Biochemist: What stands out on this target, a bacterial toxin of the RelE/ParE family, is a phenylalanine on the face of a helix, offered to a binder among charged neighbors. The binder is a nanobody, a single antibody domain with three variable loops, CDR1 to CDR3. Both chains are numbered sequentially from their first residue.
Target sequence: MSYTIVYYSEAVQEEIRALPATLLARYFCLTDRMEEYGANLGYPHTEAFGDGLFELRLKGVEGIARVFYCTLVGKRIVMLHGFVKKSPKTPPKERRIAEARMKEIKNANSR
Starting binder sequence: EVQLVESGGGVVQPGGSLRLSCVASRITSTAPVIAWYRQTPGNQRDWLATILPNDSMAYADSVKGRFTVSRDNAKNTVYLQMNSLRPEDTALYYCRDLFRGYWGQGTLVTVSS

In silico complex, binder last:
């Protein structure tokens, strides 16, 4: 395995742990691929938003979930925010949470 | 801090059964999500099975119907029950804490022909 998955905080781990079981299983299937191939697995599994921000796309019998993440030097992939999707478009607040956490982790400053 | 220790490996004849154990020596705040992998020399580790927080289970196609993952929370232990073993199941078997990324040291399973 060439890449390392890390989490912004234990709270992010809990967000992802709380996903429905099928979506959580899907999550780990895709993170195994990310460990081997890197952050950009391509459509339909991931989407790149620029500035190093990505979205992992989870779909299963229980619905749809998203996990925002970013890349750091040293082949690190940082999970920023996970949520269950309730509408066709990602609510802007979910992206703002992820962007704020990305800014913090890239600046190496705590708030 | 979590340390993972696998045990239960050994030598078994084709068609036989083994039960592997993965003991988490310490849990800080949340029980780990544990998966089983195996590795043969010169190859990458192959995912086999995962037990999820609600005790839902996922299996690789290669072991579905023969292997069963389970959990005993009182003992902080995850098991891999392996039935109908074949020579191609010979490998070093690992458990992994999927959120924290920790691996155990592995336990060797040999299925002799």
């Amino acid at each position: 395995m060439s890449y390392t998955i890390v989490y912004y905080s234990e709270a992010v781990q809990e967000e992802i742990r709380a996903l429905p079981a099928t979506l959580l299983a899907r999550y780990f299937c895709l993170t195994d691929r990310m460990e081997e191939y890197g952050a950009n697995l391509g459509y339909p599994h991931t989407e790149a938003f620029g500035d190093g921000l990505f979205e992992l796309r989870l779909k299963g019998v229980e619905g749809i979930a998203r996990v925002f993440y970013c890349t750091l030097v040293g082949k690190r992939i940082v999970m920023l925010h996970g949520f269950v999707k309730k509408s066709p478009k990602t609510p802007p607040k979910e992206r703002r949470i992820a962007e704020a956490r990305m800014k913090e982790i890239k600046n190496a400053n705590s708030r | 801090e979590v340390q993972l220790v696998e045990s239960g490996g050994g030598v078994v004849q084709p068609g036989g059964s083994l039960r592997l154990s993965c003991v988490a020596s310490r849990i800080t705040s949340t029980a780990p999500v544990i998966a089983w992998y195996r590795q043969t020399p010169g190859n990458q580790r192959d995912w086999l099975a995962t037990i999820l927080p609600n005790d839902s289970m996922a299996y690789a196609d290669s072991v579905k119907g023969r292997f069963t993952v389970s959990r005993d929370n009182a003992k902080n232990t995850v098991y891999l029950q392996m039935n109908s073993l074949r020579p191609e199941d010979t490998a070093l078997y690992y458990c992994r804490d999927l959120f924290r990324g920790y691996w155990g040291q592995g336990t060797l399973v040999t299925v002799s022909s």
How does the starting design meet that phenylalanine?

Structural biologist: The complexes are modelled and the binding outcomes are predicted from them; nothing here has been measured. In the model, the target's F28 is touched by V33 from CDR1 and by L98 and F99 from CDR3. F99 also reaches the target's Y7, Q13, I16 and R17. Around this greasy center, the binder's R96 forms salt bridges with the target's D32 and E35, while its framework residues Y37 and Q44 hydrogen-bond to D32 and E36. L52 and P53 in CDR2 lie against the target's L24, L52 also touching A21 and P53 also touching R17. In CDR1, T30 rests on R17, and A31 hydrogen-bonds to R17 through its backbone.

Biochemist: So the starting design is the current lead. If the binder carried L52Y and F99Y, would its binding to the target get stronger?

Structural biologist: No, it is predicted to weaken greatly. L52 sits against A21 and L24, and F99 fills the pocket around F28. With both swaps the model finds no reliable placement, so there are no new contacts to compare. Each tyrosine brings a polar hydroxyl to a largely greasy contact, which may be part of the problem. The starting design remains the lead.

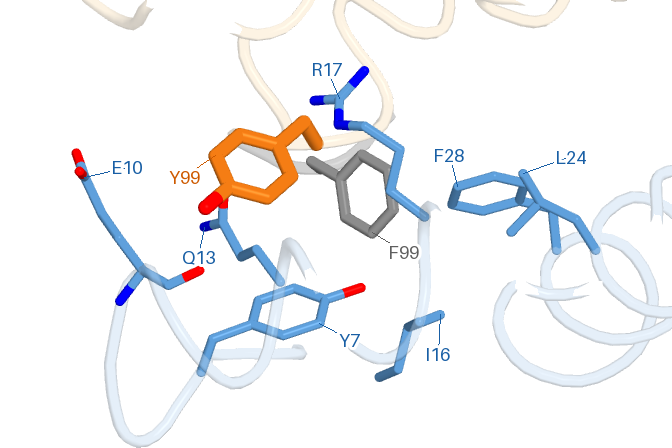
F99Y laid onto the earlier design's pose, with the old side chain in gray, the new one in orange and the target's residues, including Y7, Q13, R17 and F28, in blue. These views use one predicted model apiece and draw its polar contacts as dashes; some don't hold up in repeat predictions, and the text doesn't count them.

Biochemist: I need a binder at least as good as the current lead. Does the P53Y, F99Y mutant clear that bar?

Structural biologist: No, it is predicted to fall far short. P53 is a compact residue touching the target's R17 and L24, and tyrosine is much bulkier. F99 again gains a hydroxyl. The pose is again unreliable, so the contacts can't say which swap does the harm; crowding at 53 is one possibility. The lead is unchanged.

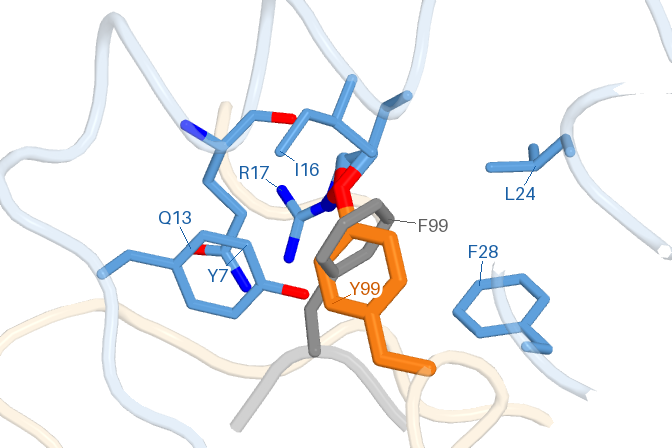
F99Y beside the target's Y7, Q13, I16, R17, L24 and F28.

Biochemist: What consequence do N54G and F99W have for the binding of the binder to the target?

Structural biologist: Binding becomes much weaker, by prediction. N54, in CDR2, only grazes the target's A21, so little contact is at stake there. F99 has far more to lose, and tryptophan is larger than phenylalanine, so it may not fit the same space. With no dependable pose, that stays a guess. Neither swap is kept.

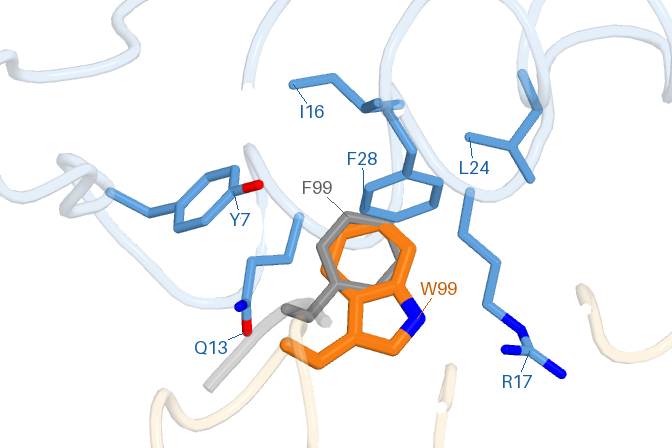
F99W beside the target's Y7, Q13, I16, R17, L24 and F28.

Biochemist: If the binder carried T30D, P53F and F99W, would its binding get stronger?

Structural biologist: No, the prediction is a large loss. On charge alone, an aspartate at 30 could suit the neighboring R17 of the target. But P53F puts a big ring where a small one touched R17 and L24, and F99W enlarges the central side chain. The added bulk may outweigh any help from the charge, though the model places this mutant too poorly to show it. The lead stands.

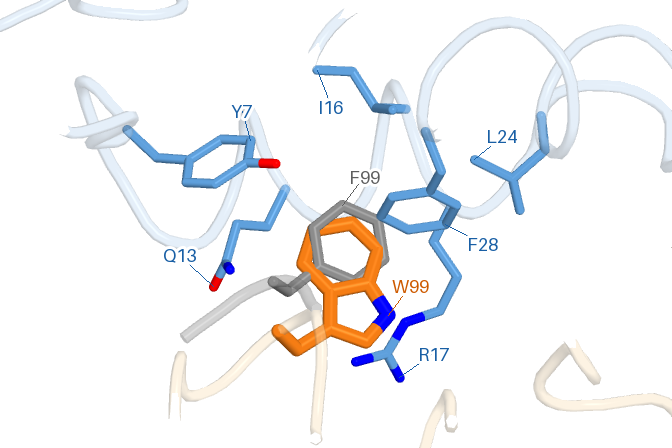
F99W beside the target's Y7, Q13, I16, R17, L24 and F28.

Biochemist: Now A31D, P53D and R96K together. Does that mutant at least match the current lead?

Structural biologist: No, it is expected to be far worse. R96 holds the target's D32 and E35 through salt bridges, and lysine keeps the positive charge but not arginine's broader, flat charged group. P53D also places a charge beside L24, which is greasy. A31D changes the residue whose backbone bonds to R17. Any of the three could be responsible, and without a trustworthy pose the contacts don't decide. None is carried forward.

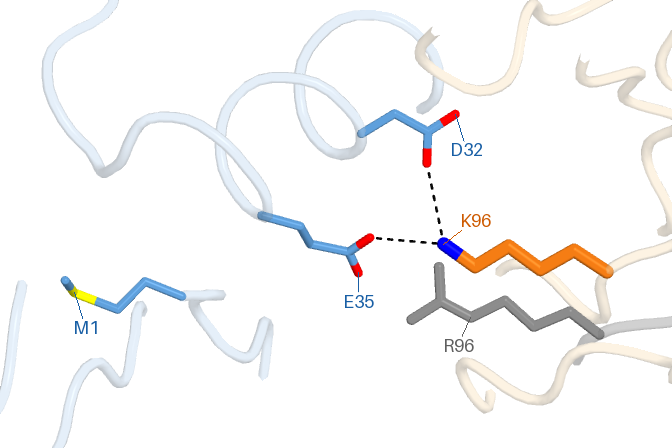
R96K beside the target's M1, D32 and E35.

Biochemist: What do S29R and P53S do to binding?

Structural biologist: They make it much weaker, according to the predictions. This time the pose can be read. S29 has no lasting contact with the target, and neither does the arginine that replaces it. S53 gains a hydrogen bond to the target's R17 but gives up the proline's contact with L24, and the backbone bond from A31 to R17 disappears. One new polar bond apparently doesn't repay those losses. The starting design is still the lead.

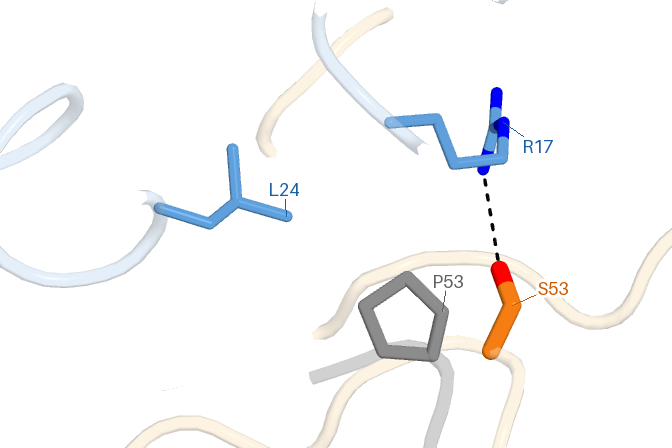
P53S beside the target's R17 and L24.

Biochemist: If the binder carried L52E and F99L, would it bind more strongly?

Structural biologist: No, much more weakly, by prediction. L52E sets a negative charge against A21 and L24, two nonpolar target residues. F99L stays greasy but loses the aromatic ring that lies among Y7, I16 and F28. Both look unfavorable on simple chemistry, yet the pose is unreliable and the pair can't be separated. The lead is kept as it is.

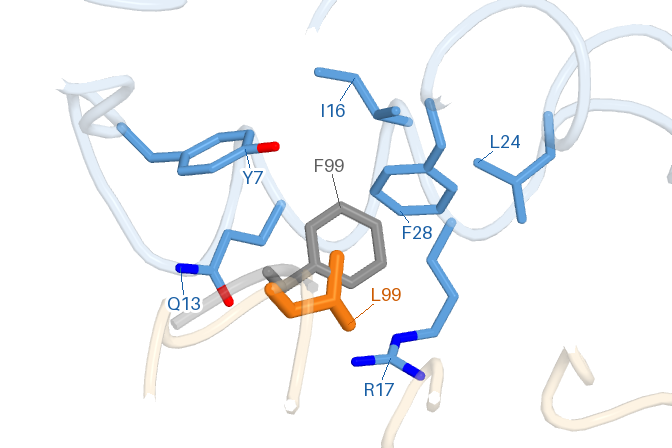
F99L laid onto the earlier design's pose, beside the target's Y7, Q13, I16, R17, L24 and F28.

Biochemist: Next, A31N, A58S and L98K. Does this mutant clear the bar set by the current lead?

Structural biologist: Yes, it is predicted to surpass it. K98 keeps the contact L98 had with the target's F28 and adds a salt bridge to D32. That fits an acidic neighborhood: the long carbon chain can lie on the ring while the charge meets the aspartate. N31 keeps the backbone bond to R17, and S58 merely brushes A25. The lysine is the likeliest contributor, but the swaps aren't tested apart. All three join the current lead.

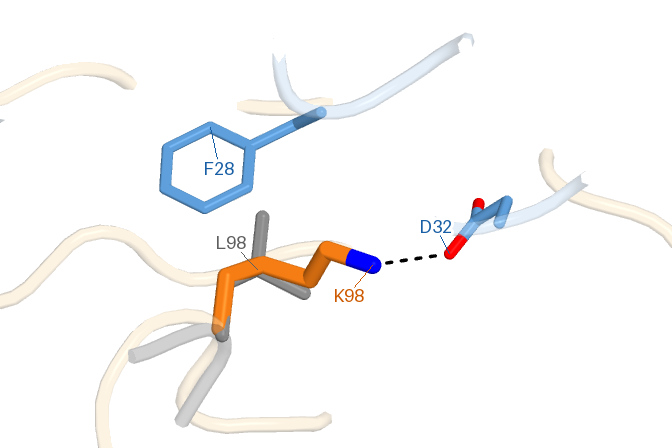
L98K beside the target's F28 and D32.

Biochemist: From that new lead, what consequence do N31V and V33A have?

Structural biologist: Binding is predicted to become much weaker. Yet V31 keeps the backbone bond to R17, and A33 still touches F28. Around them, L52 moves from A25 to F28, P53 loses L24, and the binder's R100 comes near the target's R17, where like charges should repel. W103 gains a contact with M1. Those shifts hint at a poorer fit but don't fully account for so large a drop. N31 and V33 stay.

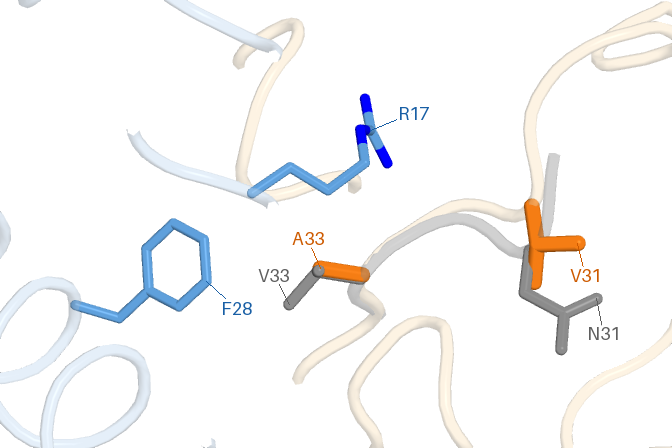
V33A and N31V beside the target's R17 and F28.

Biochemist: If the binder carried K98F and F99M, would its binding get stronger?

Structural biologist: No, it would weaken greatly, the model predicts. K98F could still offer a greasy surface to F28, but it has no charge for the salt bridge to the target's D32. F99M trades a rigid aromatic ring for a flexible chain. Losing the charge is a plausible cost, though no dependable pose emerges to confirm it or to divide the blame. K98 and F99 remain in the lead.

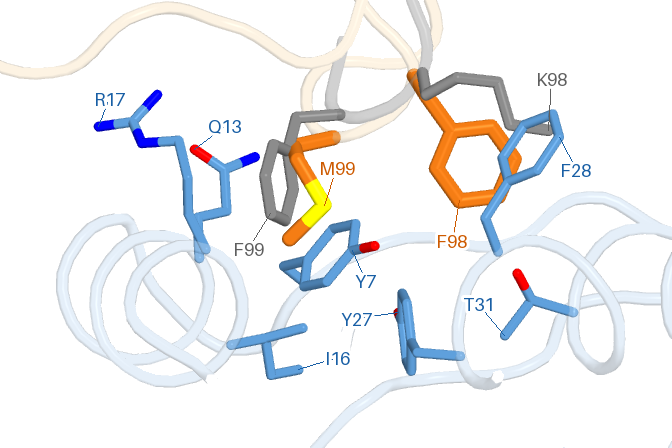
F99M and K98F beside target residues including Y7, Q13, R17, F28 and T31.

Biochemist: F99Y returns, now with N54F. Is that mutant as good as the current lead?

Structural biologist: No, it is predicted to be far worse. F54 does gain a contact with the target's A21. But Y99 touches only R17 and F28, having lost Y7, Q13 and I16, and the whole binder shifts. N31 loses its backbone bond to R17, and Y37 trades its bond to D32 for one to E35. W47 and T50 pick up contacts with D32. The new contacts seem not to replace the lost central ones. The lead doesn't change.

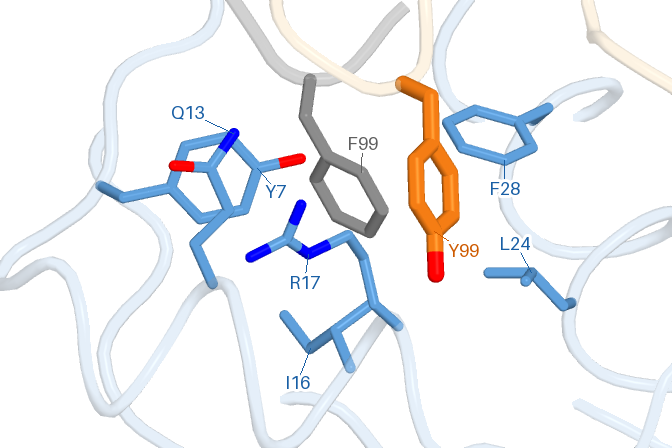
F99Y beside the target's Y7, Q13, I16, R17, L24 and F28.

Biochemist: What do T30S and S56A do to binding?

Structural biologist: They strengthen it, by prediction. The direct contacts hardly explain why: S30 grazes the target's R17 just as T30 does in the lead, and A56 brushes A21 as S56 did. Elsewhere, the unedited R100 now forms a salt bridge with the target's E10, a sensible pairing of opposite charges that may help. Neither swap can be credited on its own. Both are carried forward.

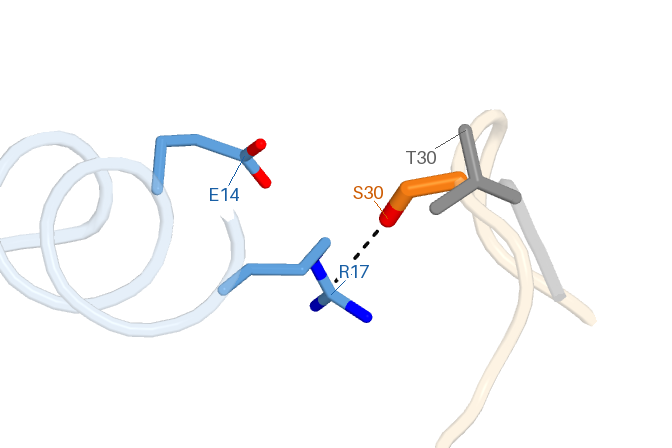
T30S beside the target's E14 and R17.

Biochemist: Would S30A, P32E and F99G together give stronger binding?

Structural biologist: No, far weaker binding is predicted. S30 and P32 make only slight contact with the target's R17. F99G is the drastic change, removing the whole side chain that meets Y7, Q13, I16, R17 and F28. An empty space there is the simplest explanation, but the model gives no reliable pose, and P32E isn't judged by itself. The lead keeps S30, P32 and F99.

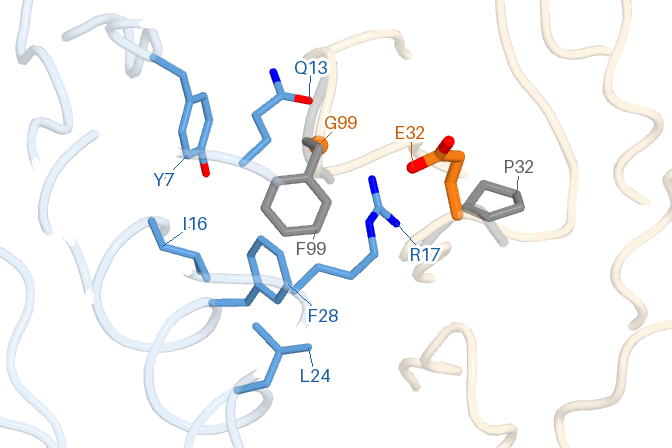
F99G and P32E laid onto the earlier design's pose, beside target residues including Y7, Q13, R17 and F28.

Biochemist: Does the S30W, K98V mutant reach the level of the current lead?

Structural biologist: No, it is predicted to miss by a wide margin. Valine at 98 is greasy, which might suit F28, but it is short and uncharged, so it can't keep the salt bridge to the target's D32. S30W puts a large ring near R17, where a small side chain sat. The lost charge is a reasonable suspect, with the pose too uncertain to settle it. Neither swap is kept.

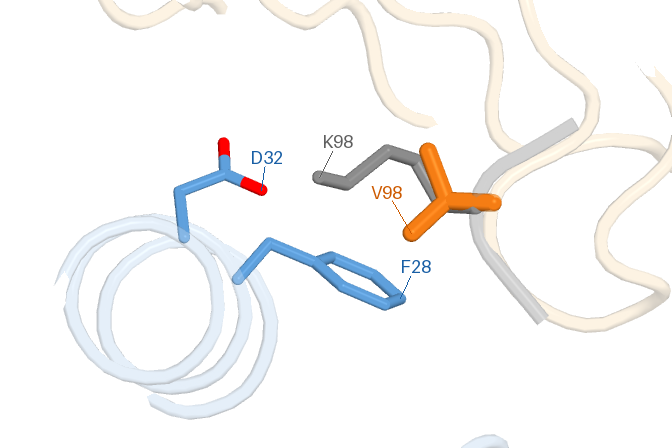
K98V beside the target's F28 and D32.

Biochemist: What consequence do S30T, R96A and F99N have?

Structural biologist: Much weaker binding, by prediction. S30T only restores the starting residue. R96A removes the positive charge that pairs with the target's D32 and E35, and F99N puts a small polar group where an aromatic ring touched F28. Either loss could be costly. The unreliable pose leaves their shares unknown, and the lead stays put.

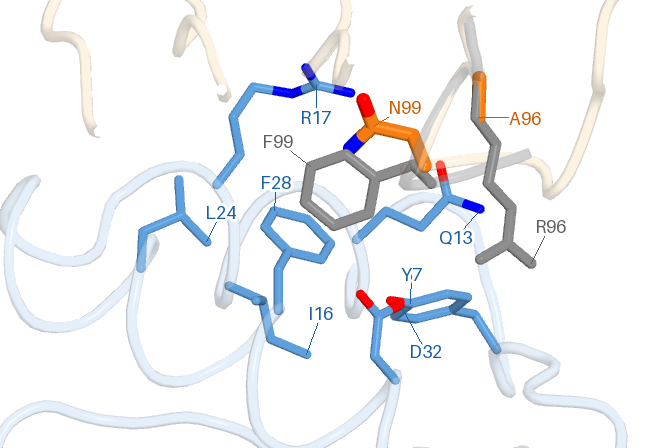
F99N and R96A laid onto the earlier design's pose, beside target residues including R17, F28 and D32.

Biochemist: If the binder carried S58A and K98Q, would it bind more strongly?

Structural biologist: No, it is predicted to bind more weakly, though this is not one of the large drops. The pose is readable: Q98 still touches F28 but no longer has the salt bridge to the target's D32. A58 brushes A25 as S58 did, and R100 loses its salt bridge to E10. Glutamine is polar but uncharged, so the missing charge probably matters. S58 and K98 stay in the lead.

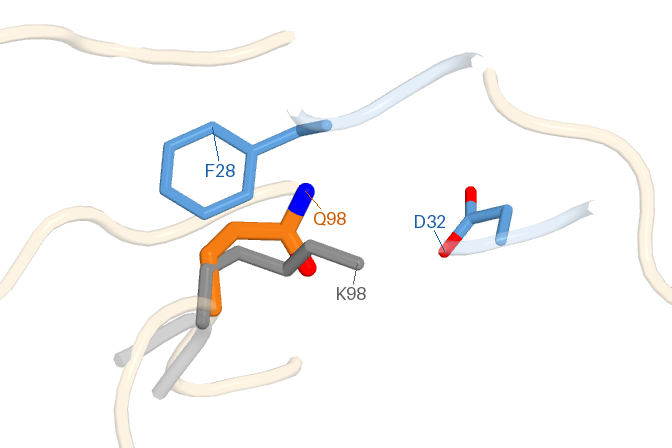
K98Q beside the target's F28 and D32.

Biochemist: Now P32D and R100S. Does that mutant clear the bar?

Structural biologist: Yes, and it is predicted to surpass the current lead. That is surprising for R100S, which gives up the salt bridge to the target's E10 and leaves S100 without a lasting contact. The binder's new D32 grazes the target's R17, N31 now rests against R17 as well, and P53 lets go of it. A negative charge near that arginine may help, but the two swaps come together. Both are carried forward.

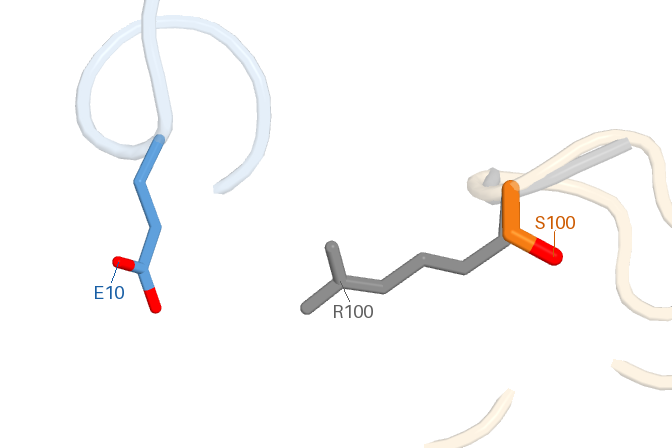
R100S beside the target's E10.

Biochemist: And what do N31D, L52Y and S58R do to this lead?

Structural biologist: They weaken binding greatly, by prediction. Most local contacts survive: D31 keeps its backbone bond and its contact with R17, Y52 still meets L24 and A25, and R58 now lies against A25. But the pose shifts, and Y37 loses its packing against the target's D32 while keeping the hydrogen bond. That seems too little to explain the size of the drop. None of the three is adopted.

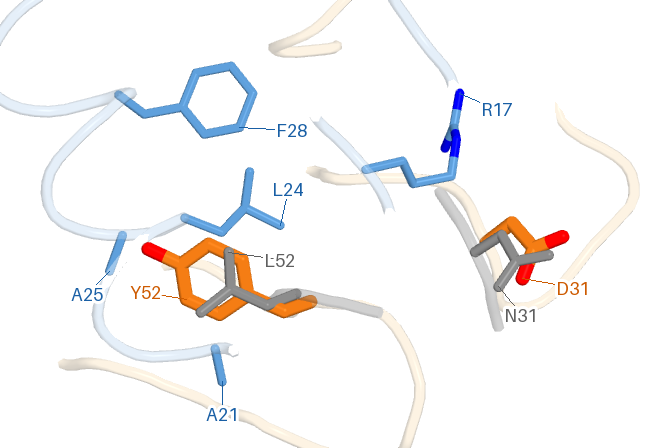
L52Y and N31D beside the target's R17, A21, L24, A25 and F28.

Biochemist: Which design is the best overall, then?

Structural biologist: The lead carrying P32D and R100S. Relative to the start it has T30S, A31N, P32D, S56A, A58S, L98K and R100S, and it is predicted to bind far better. Its modelled interface is confident, but whether it really binds is unknown.
Final binder sequence: EVQLVESGGGVVQPGGSLRLSCVASRITSSNDVIAWYRQTPGNQRDWLATILPNDAMSYADSVKGRFTVSRDNAKNTVYLQMNSLRPEDTALYYCRDKFSGYWGQGTLVTVSS

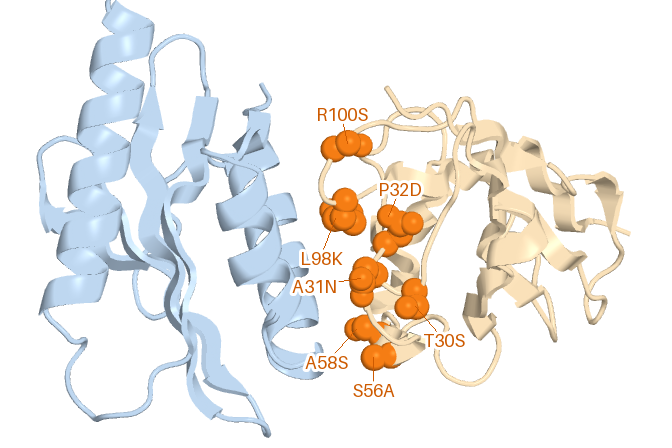
The whole final complex, with the target in pale blue, the binder in pale orange and the side chains that differ from the start as orange spheres.

Biochemist: What does this target want from a binder?

Structural biologist: The predictions favor an aromatic residue at 99, specifically phenylalanine, set among the target's Y7, Q13, I16, R17 and F28. Tyrosine, tryptophan, leucine, methionine, glycine and asparagine all do far worse there, though always alongside other swaps. Next to it, position 98 favors a long, positively charged side chain that can touch F28 and pair with D32. Lysine appears in the improved designs, while phenylalanine, valine and glutamine lose ground, again in company.

At 96, arginine is the safe choice for D32 and E35; lysine and alanine both appear only in much weaker mutants. In CDR2, keep leucine at 52 and proline at 53 against the nonpolar patch around L24. Bulky, polar or charged replacements there never come out ahead, but none is tested alone. V33, Y37 and Q44 complete the interface, and of these only V33 is ever changed, without success.

Near the target's R17, the predictions favor serine at 30, asparagine at 31 and aspartate at 32. Acidity isn't a general rule there, since aspartate at 30 or 31 appears only in failing combinations. Position 100 doesn't need its salt bridge to E10: the best design does without it. Above all, avoid disturbing F99, and avoid giving up the positive charges that face D32 and E35.